# Editing a minibinder against an SCP2 domain-containing protein

The target was an SCP2 domain-containing protein from Actinomycetota.

Target sequence: MNDTRTIQFRVVMAKNDERVDGPDDADTVATIAKADAAMDPTVAFMRGKLKITGPTGPLFDALSSGRAAEVIARLLAG

Starting minibinder: QYSSKEILKEVDKGNSLFVYKIIYRKAEALGKKATKEVKKVFEEKNPKVYAIKSEKKQFKAFKKMIKEVLEIIKKYQ

Folding the sequences together gives this model.
Amino acid sequence: MNDTRTIQFRVVMAKNDERVDGPDDADTVATIAKADAAMDPTVAFMRGKLKITGPTGPLFDALSSGRAAEVIARLLAG
Amino acid sequence: QYSSKEILKEVDKGNSLFVYKIIYRKAEALGKKATKEVKKVFEEKNPKVYAIKSEKKQFKAFKKMIKEVLEIIKKYQ
Repeated sequence: MNDTRTIQFRVVMAKNDERVDGPDDADTVATIAKADAAMDPTVAFMRGKLKITGPTGPLFDALSSGRAAEVIARLLAG
Repeated sequence: QYSSKEILKEVDKGNSLFVYKIIYRKAEALGKKATKEVKKVFEEKNPKVYAIKSEKKQFKAFKKMIKEVLEIIKKYQ
């Protein structure tokens, strides 16, 4: 049951230009700047570049499964 | 479920992501105030810790940061 929480990913390409994946009402929002988005997202998280709001469980699940890397790479590529 | 001593053993094993996960889980269970304090320490210190070039000094700084957040968790328990 703890996997019912949702996550939205955001890659900030420029001021007022974010590429977004996931619901706007997500429980967790993870945000990373374009400049950092090619980095391994686990490393980005540890270095304070992947910012998180809301509960952290959904992010750690996405990092462990490889989904975070897949989504961020897709958003970066456009 | 994990004591401070057990968490520090995971630090010594190099299981950094797991350590972050457990610490955030513990803080979230204690409430939003505990979570904000832990998050603030990580946001302030992670960039400084990972900027250290020496692996030995970086590890020492990382472990010191984890001990600090464990004290925050203890304060709210």

All structures and binding changes described here were predicted by a computational model, not observed in experiments.

## Variant 1: L17F and N46S

The binder's Leu17, in helix 2, lay against target Thr42 and Phe60, while its Asn46, in helix 3, rested on target Met46. With phenylalanine and serine in their respective places, computed binding went up sharply, and this variant became the working design.

Phe17 kept the leucine's partners and also reached target Phe45 and Leu63, whereas Ser46 only grazed target Met46. Elsewhere, binder Tyr24 gained contact with target Phe45, and binder Lys39 settled against target Ile52. The larger ring probably filled a hydrophobic patch more fully, although either edit could have contributed.

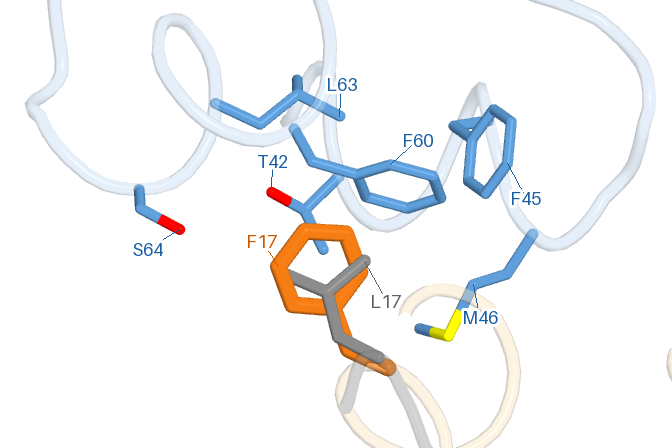
L17F near target Thr42, Phe45, Phe60 and Leu63, with the old side chain gray, the new one orange and target residues blue. These views use one predicted model apiece and draw its polar contacts as dashes; a bond that most other predictions lack is treated as absent in the text.

## Variant 2: F17S and E28T

Serine replaced the binder's Phe17 on that hydrophobic patch. Threonine replaced its Glu28, a helix 2 residue that lay against target Thr56 and hydrogen-bonded to both its backbone and its side chain. The predicted effect was strongly negative, and neither edit was kept.

The variant could not be placed reliably on the target. Both new side chains were shorter, so lost nonpolar surface and lost hydrogen bonds were both plausible causes.

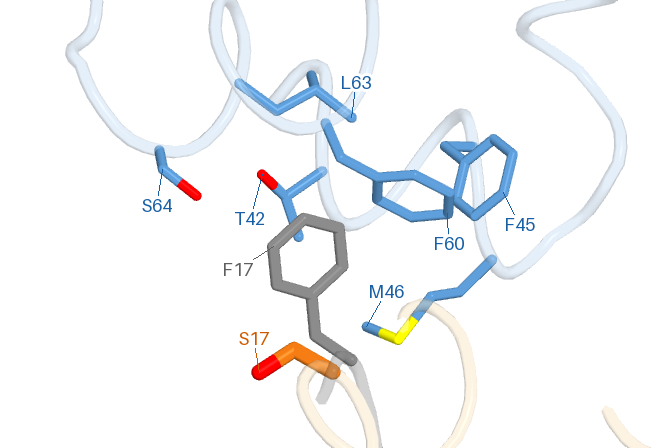
F17S laid onto the earlier design's pose, beside target Thr42, Phe45, Phe60 and Leu63.

## Variant 3: E28Q

The binder's Glu28, the hydrogen-bonding partner of target Thr56, became glutamine. This edit alone was predicted to be very harmful, so the working design stood.

No dependable binding arrangement emerged. Glutamine has nearly the shape of glutamate, but it lacks the charge and swaps an accepting oxygen for a donating amide nitrogen. The backbone NH and hydroxyl of target Thr56 may have been best served by a carboxylate, which can accept hydrogen bonds from both.

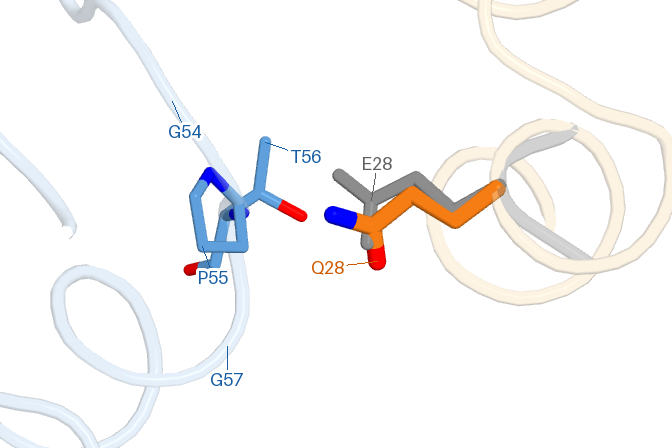
E28Q superimposed on the earlier design's pose, with target Gly54, Pro55, Thr56 and Gly57.

## Variant 4: Y20R and K21R

Two neighbors in binder helix 2 became arginine: Tyr20, which touched target Phe45, Met46 and Phe60, and Lys21, which leaned on target Phe60. Computed binding went down steeply, and the pair was discarded.

The modelled complex was too uncertain to show new contacts. Burying a charged group where an aromatic ring had met nonpolar side chains was probably costly, though the bulkier head of binder Arg21 may also have mattered.

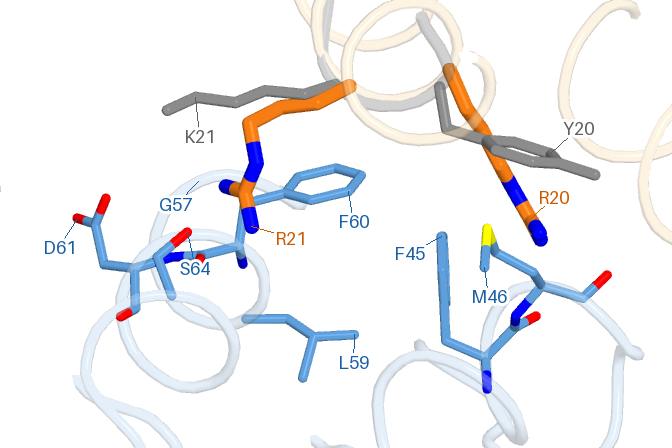
Y20R and K21R laid onto the earlier design's pose, near target Phe45, Met46 and Phe60.

## Variant 5: Y20F

This edit removed only the hydroxyl of binder Tyr20, the residue lying against target Phe45, Met46 and Phe60. The variant was superior by the score, and Y20F joined the working design.

Phe20 stayed on target Phe45 and Met46 but no longer reached Phe60, so the contacts alone did not explain the gain. A hydroxyl gives up water when buried, and this nonpolar surface may have offered nothing in return.

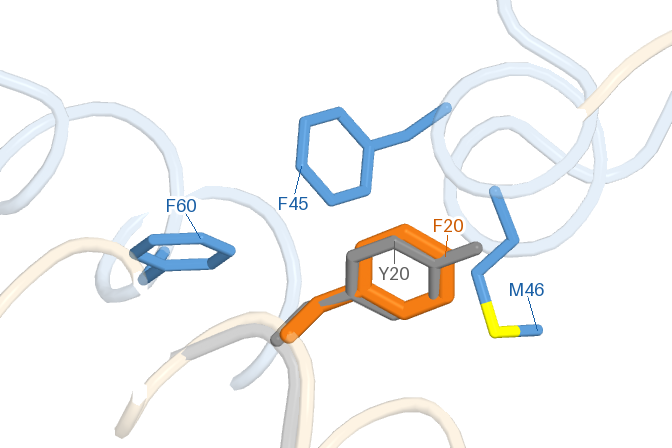
Y20F with target Phe45, Met46 and Phe60.

## Variant 6: R25P and S46N

The binder's Arg25, in helix 2, had no consistent target partner and became proline. Its Ser46, which by now hydrogen-bonded to the backbone of target Met46, reverted to asparagine. Together the edits were predicted to be highly harmful and were dropped.

Pro25 just brushed target Thr56 and Phe60. Asn46 kept the hydrogen bond and lay against target Met46 and Arg47, but binder Pro47 lost its contact with that arginine. Proline lacks the backbone NH that a helix relies on and may have distorted helix 2, while asparagine may have displaced its neighbor.

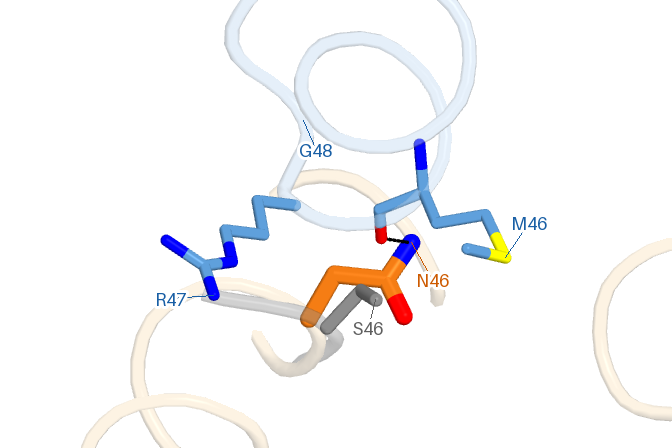
S46N beside target Met46, Arg47 and Gly48.

## Variant 7: F17Y

A hydroxyl was added to binder Phe17, whose ring now nestled among target Thr42, Phe45, Met46, Phe60 and Leu63. By the score, the result was far inferior, and phenylalanine stayed.

The prediction settled on no trustworthy complex. The ring's tip probably pointed into a nonpolar hollow with no hydrogen-bonding partner for a hydroxyl.

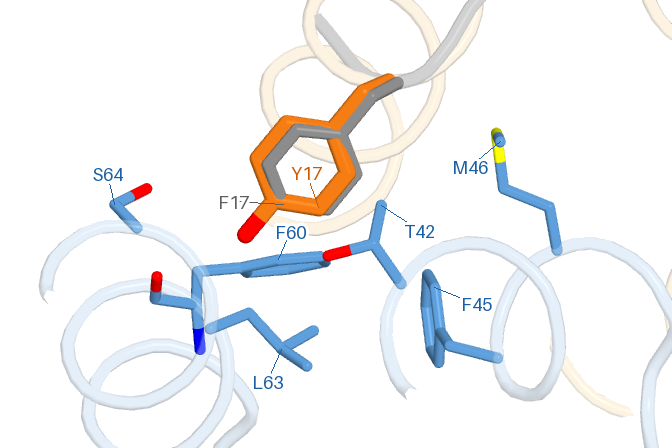
F17Y overlaid on the earlier design's pose, among target Thr42, Phe45, Met46, Phe60 and Leu63.

## Variant 8: K39L and P47E

In binder helix 3, Lys39 touched target Ile52 and hydrogen-bonded to its backbone, while Pro47 rested on target Arg47. Changing them to leucine and glutamate had a large negative predicted effect, and the working design was unchanged.

Glu47 formed a backbone-to-backbone hydrogen bond with target Arg47 and a close salt bridge with target Lys49, and binder Ser46 gained contact with target Arg47. However, Leu39 scarcely reached target Ile52, and binder Phe17 parted from target Phe45. The new polar contacts apparently could not offset the losses, which included a hydrogen bond that leucine's side chain cannot make.

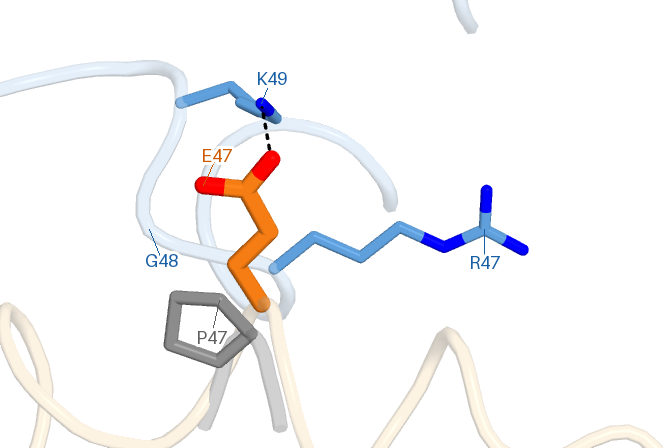
P47E with target Arg47, Gly48 and Lys49.

## Variant 9: K21V and K39Q

Two binder lysines were replaced: Lys21, on target Phe60, by valine, and Lys39, bonded to the backbone of target Ile52, by glutamine. Computed binding went up, and both edits were carried forward.

Val21 still met target Phe60, and Gln39 preserved the hydrogen bond, though without the lysine's packing. Valine may have suited the aromatic surface better, and glutamine may have donated the bond without the cost of partly burying a charge. Their contributions could not be separated.

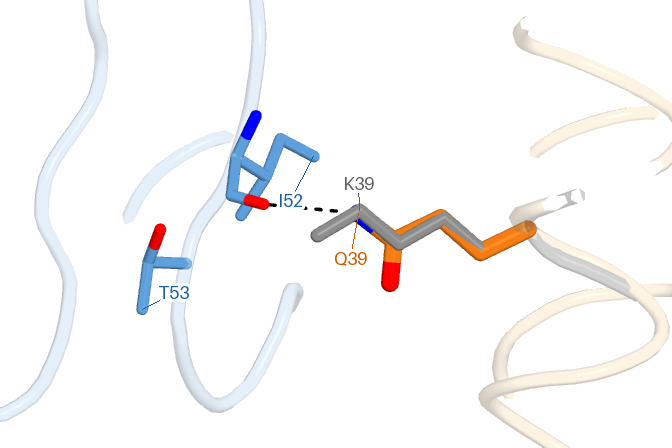
K39Q next to target Ile52 and Thr53.

## Variant 10: E28T and Y50E

Threonine replaced binder Glu28, the partner of target Thr56. Glutamate replaced binder Tyr50, which lay in helix 3 against target Met46 and Arg47. The combination was predicted to be severely harmful and was set aside.

The binder's position became uncertain. Threonine was probably too short to reproduce the glutamate's hydrogen bonds, and Glu50 offered no ring to cover the methionine, even if its charge seemed to suit the arginine.

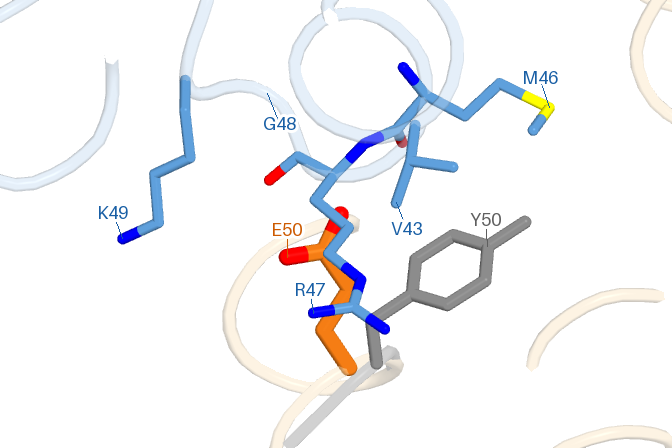
Y50E laid onto the earlier design's pose, near target Val43, Met46, Arg47 and Lys49.

## Variant 11: V21K and S46N

Two binder positions returned to their starting residues. Val21 had touched target Phe60, and Ser46 had bonded to the backbone of target Met46 while resting on target Arg47. Computed binding fell a long way, so valine and serine remained.

Lys21 still reached target Phe60. Asn46 touched target Met46 and Arg47 but made no hydrogen bond. Binder Phe17 also lost target Met46, and binder Pro47 lost target Arg47, suggesting that one or both edits had shifted how the helices sat.

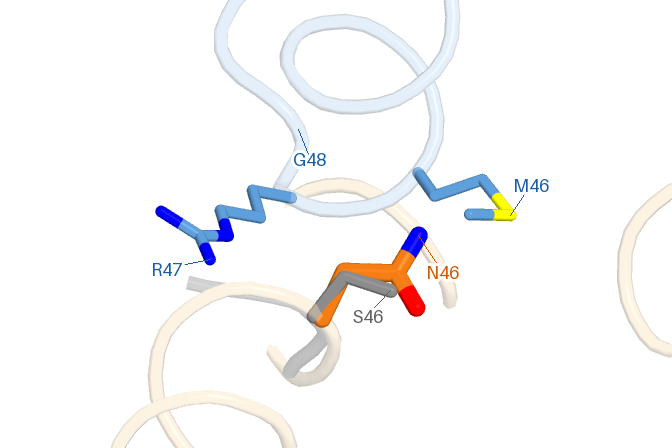
S46N with target Met46, Arg47 and Gly48.

## Variant 12: E28R and Y50L

The binder's Glu28, hydrogen-bonded to target Thr56, became arginine, and its Tyr50, on target Met46 and Arg47, became leucine. This variant was greatly inferior by the score and was not adopted.

There was no reliable complex to inspect. Arginine's side chain donates hydrogen bonds rather than accepting them, so the result fitted a need for a carboxylate, although losing the tyrosine ring may have added to the cost.

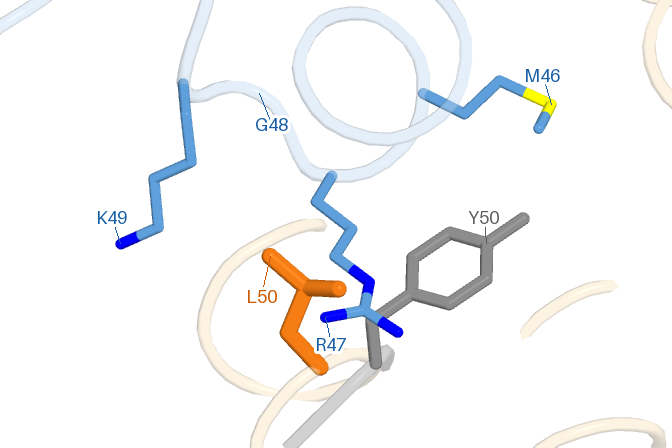
Y50L superimposed on the earlier design's pose, beside target Met46, Arg47, Gly48 and Lys49.

## Variant 13: S46N

Binder Ser46, bonded to the backbone of target Met46 and touching target Arg47, became asparagine with no accompanying edit. The predicted effect was strongly negative, and serine was retained.

Asn46 made only glancing contact with those residues, and binder Pro47 again came away from target Arg47. That loss accompanied every return to asparagine, suggesting that the smaller serine let helix 3 sit closer. S46N might therefore have explained much of the decline in variants 6 and 11, and N46S probably contributed to variant 1.

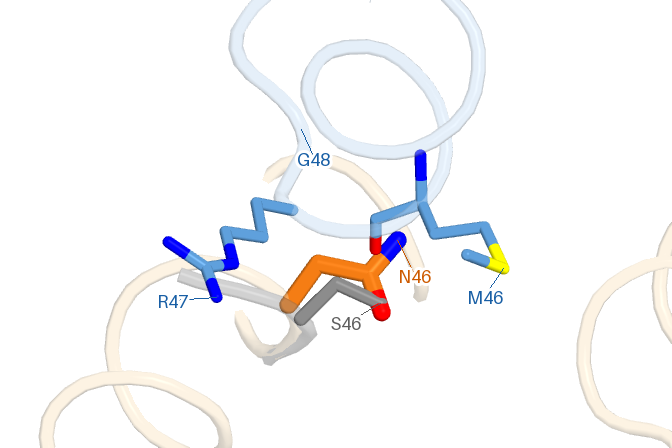
S46N shown against target Met46, Arg47 and Gly48.

## Variant 14: F20Y and Q39M

The binder's Phe20, on target Phe45 and Met46, regained its hydroxyl, and its Gln39, bonded to the backbone of target Ile52, became methionine. Computed binding dropped sharply, and both edits were rejected.

Tyr20 touched only target Met46, while Met39 lost the hydrogen bond and lay against target Thr56. Binder Phe17 lost target Met46, and binder Tyr24 lost target Phe45. Both edits plausibly hurt, since one reversed variant 5 and the other removed a donor, as in variant 8.

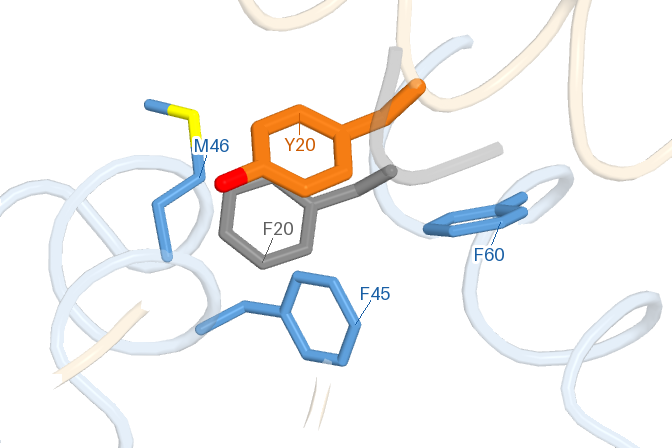
F20Y among target Phe45, Met46 and Phe60.

## Variant 15: Y24F and Y50I

Binder Tyr24, in helix 2, spanned target Phe45, Thr56 and Phe60 and became phenylalanine. Binder Tyr50, on target Met46 and Arg47, became isoleucine. The pair was predicted to be very harmful, leaving both tyrosines in the working design.

Phe24 kept the same partners, but Ile50 held only target Arg47, and binder Phe17 lost target Phe45. Uncovering the methionine was a likely cause, though a role for the hydroxyl of binder Tyr24 could not be excluded.

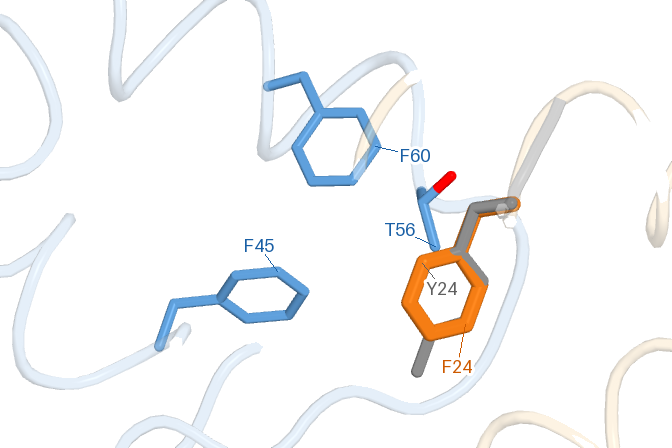
Y24F with target Phe45, Thr56 and Phe60.

## Variant 16: F17W and P47G

Tryptophan replaced binder Phe17 amid target Thr42, Phe45, Met46, Phe60 and Leu63, and glycine replaced binder Pro47 on target Arg47. Computed binding went down, and neither edit was carried forward.

Trp17 reached the same residues, but binder Phe20 lost target Phase45. Gly47 traded the proline's packing for a backbone-to-backbone hydrogen bond with target Arg47. The larger ring may have crowded its neighbor, or the flexible glycine may have loosened helix 3.

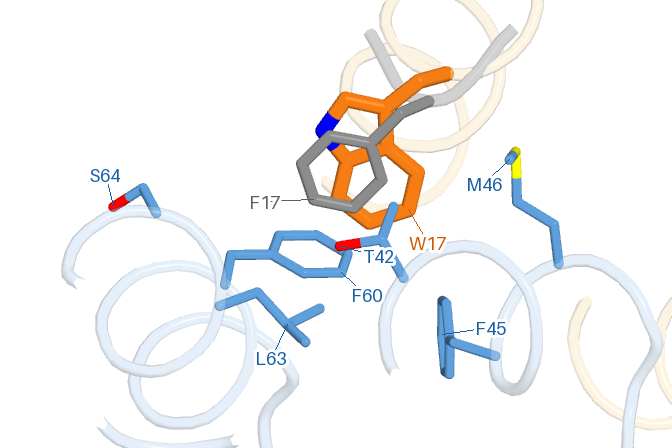
F17W surrounded by target Thr42, Phe45, Met46, Phe60 and Leu63.

## The final design

Variant 9 was the best design overall. It carried L17F, Y20F, K21V, K39Q and N46S, had a confidently modelled interface, and far exceeded the starting design in computed binding.

Final sequence: QYSSKEILKEVDKGNSFFVFVIIYRKAEALGKKATKEVQKVFEEKSPKVYAIKSEKKQFKAFKKMIKEVLEIIKKYQ

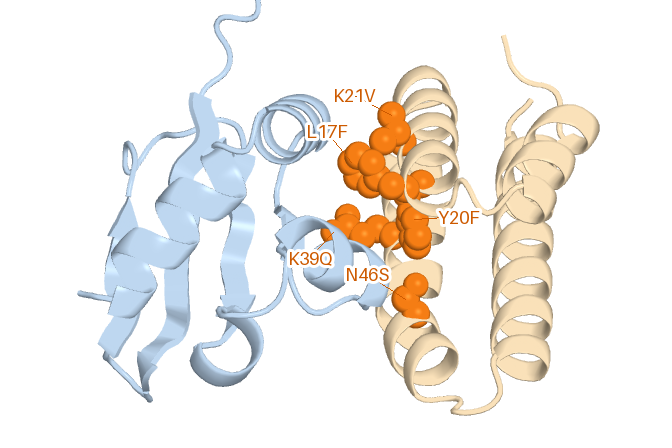
The whole final complex, with the target pale blue, the binder pale orange and side chains that differ from the start as orange spheres.

## What this target wants from a binder

On binder helix 2, the predictions favored nonpolar side chains over the target patch around Phe45, Met46 and Phe60. Phenylalanine was preferred to tyrosine at binder positions 17 and 20, with Val21 and Tyr24 alongside, though neither of those was tested alone. Binder position 28 called for glutamate to hydrogen-bond with target Thr56, and even glutamine was a poor substitute.

On binder helix 3, the predictions favored a donor such as Gln39 for the backbone of target Ile52, and a small Ser46 for the backbone of target Met46. Binder Pro47 and Tyr50 covered target Arg47, with the tyrosine also reaching target Met46. The evidence for binder positions 39, 47 and 50 came only from paired edits.

The clearest things to avoid in the binder were a ring hydroxyl at position 17 or 20, loss of the carboxylate at 28, and asparagine at 46. Paired edits also argued against arginine at 20, proline within helix 2, a nonpolar residue at 39, and removal of the ring at 50.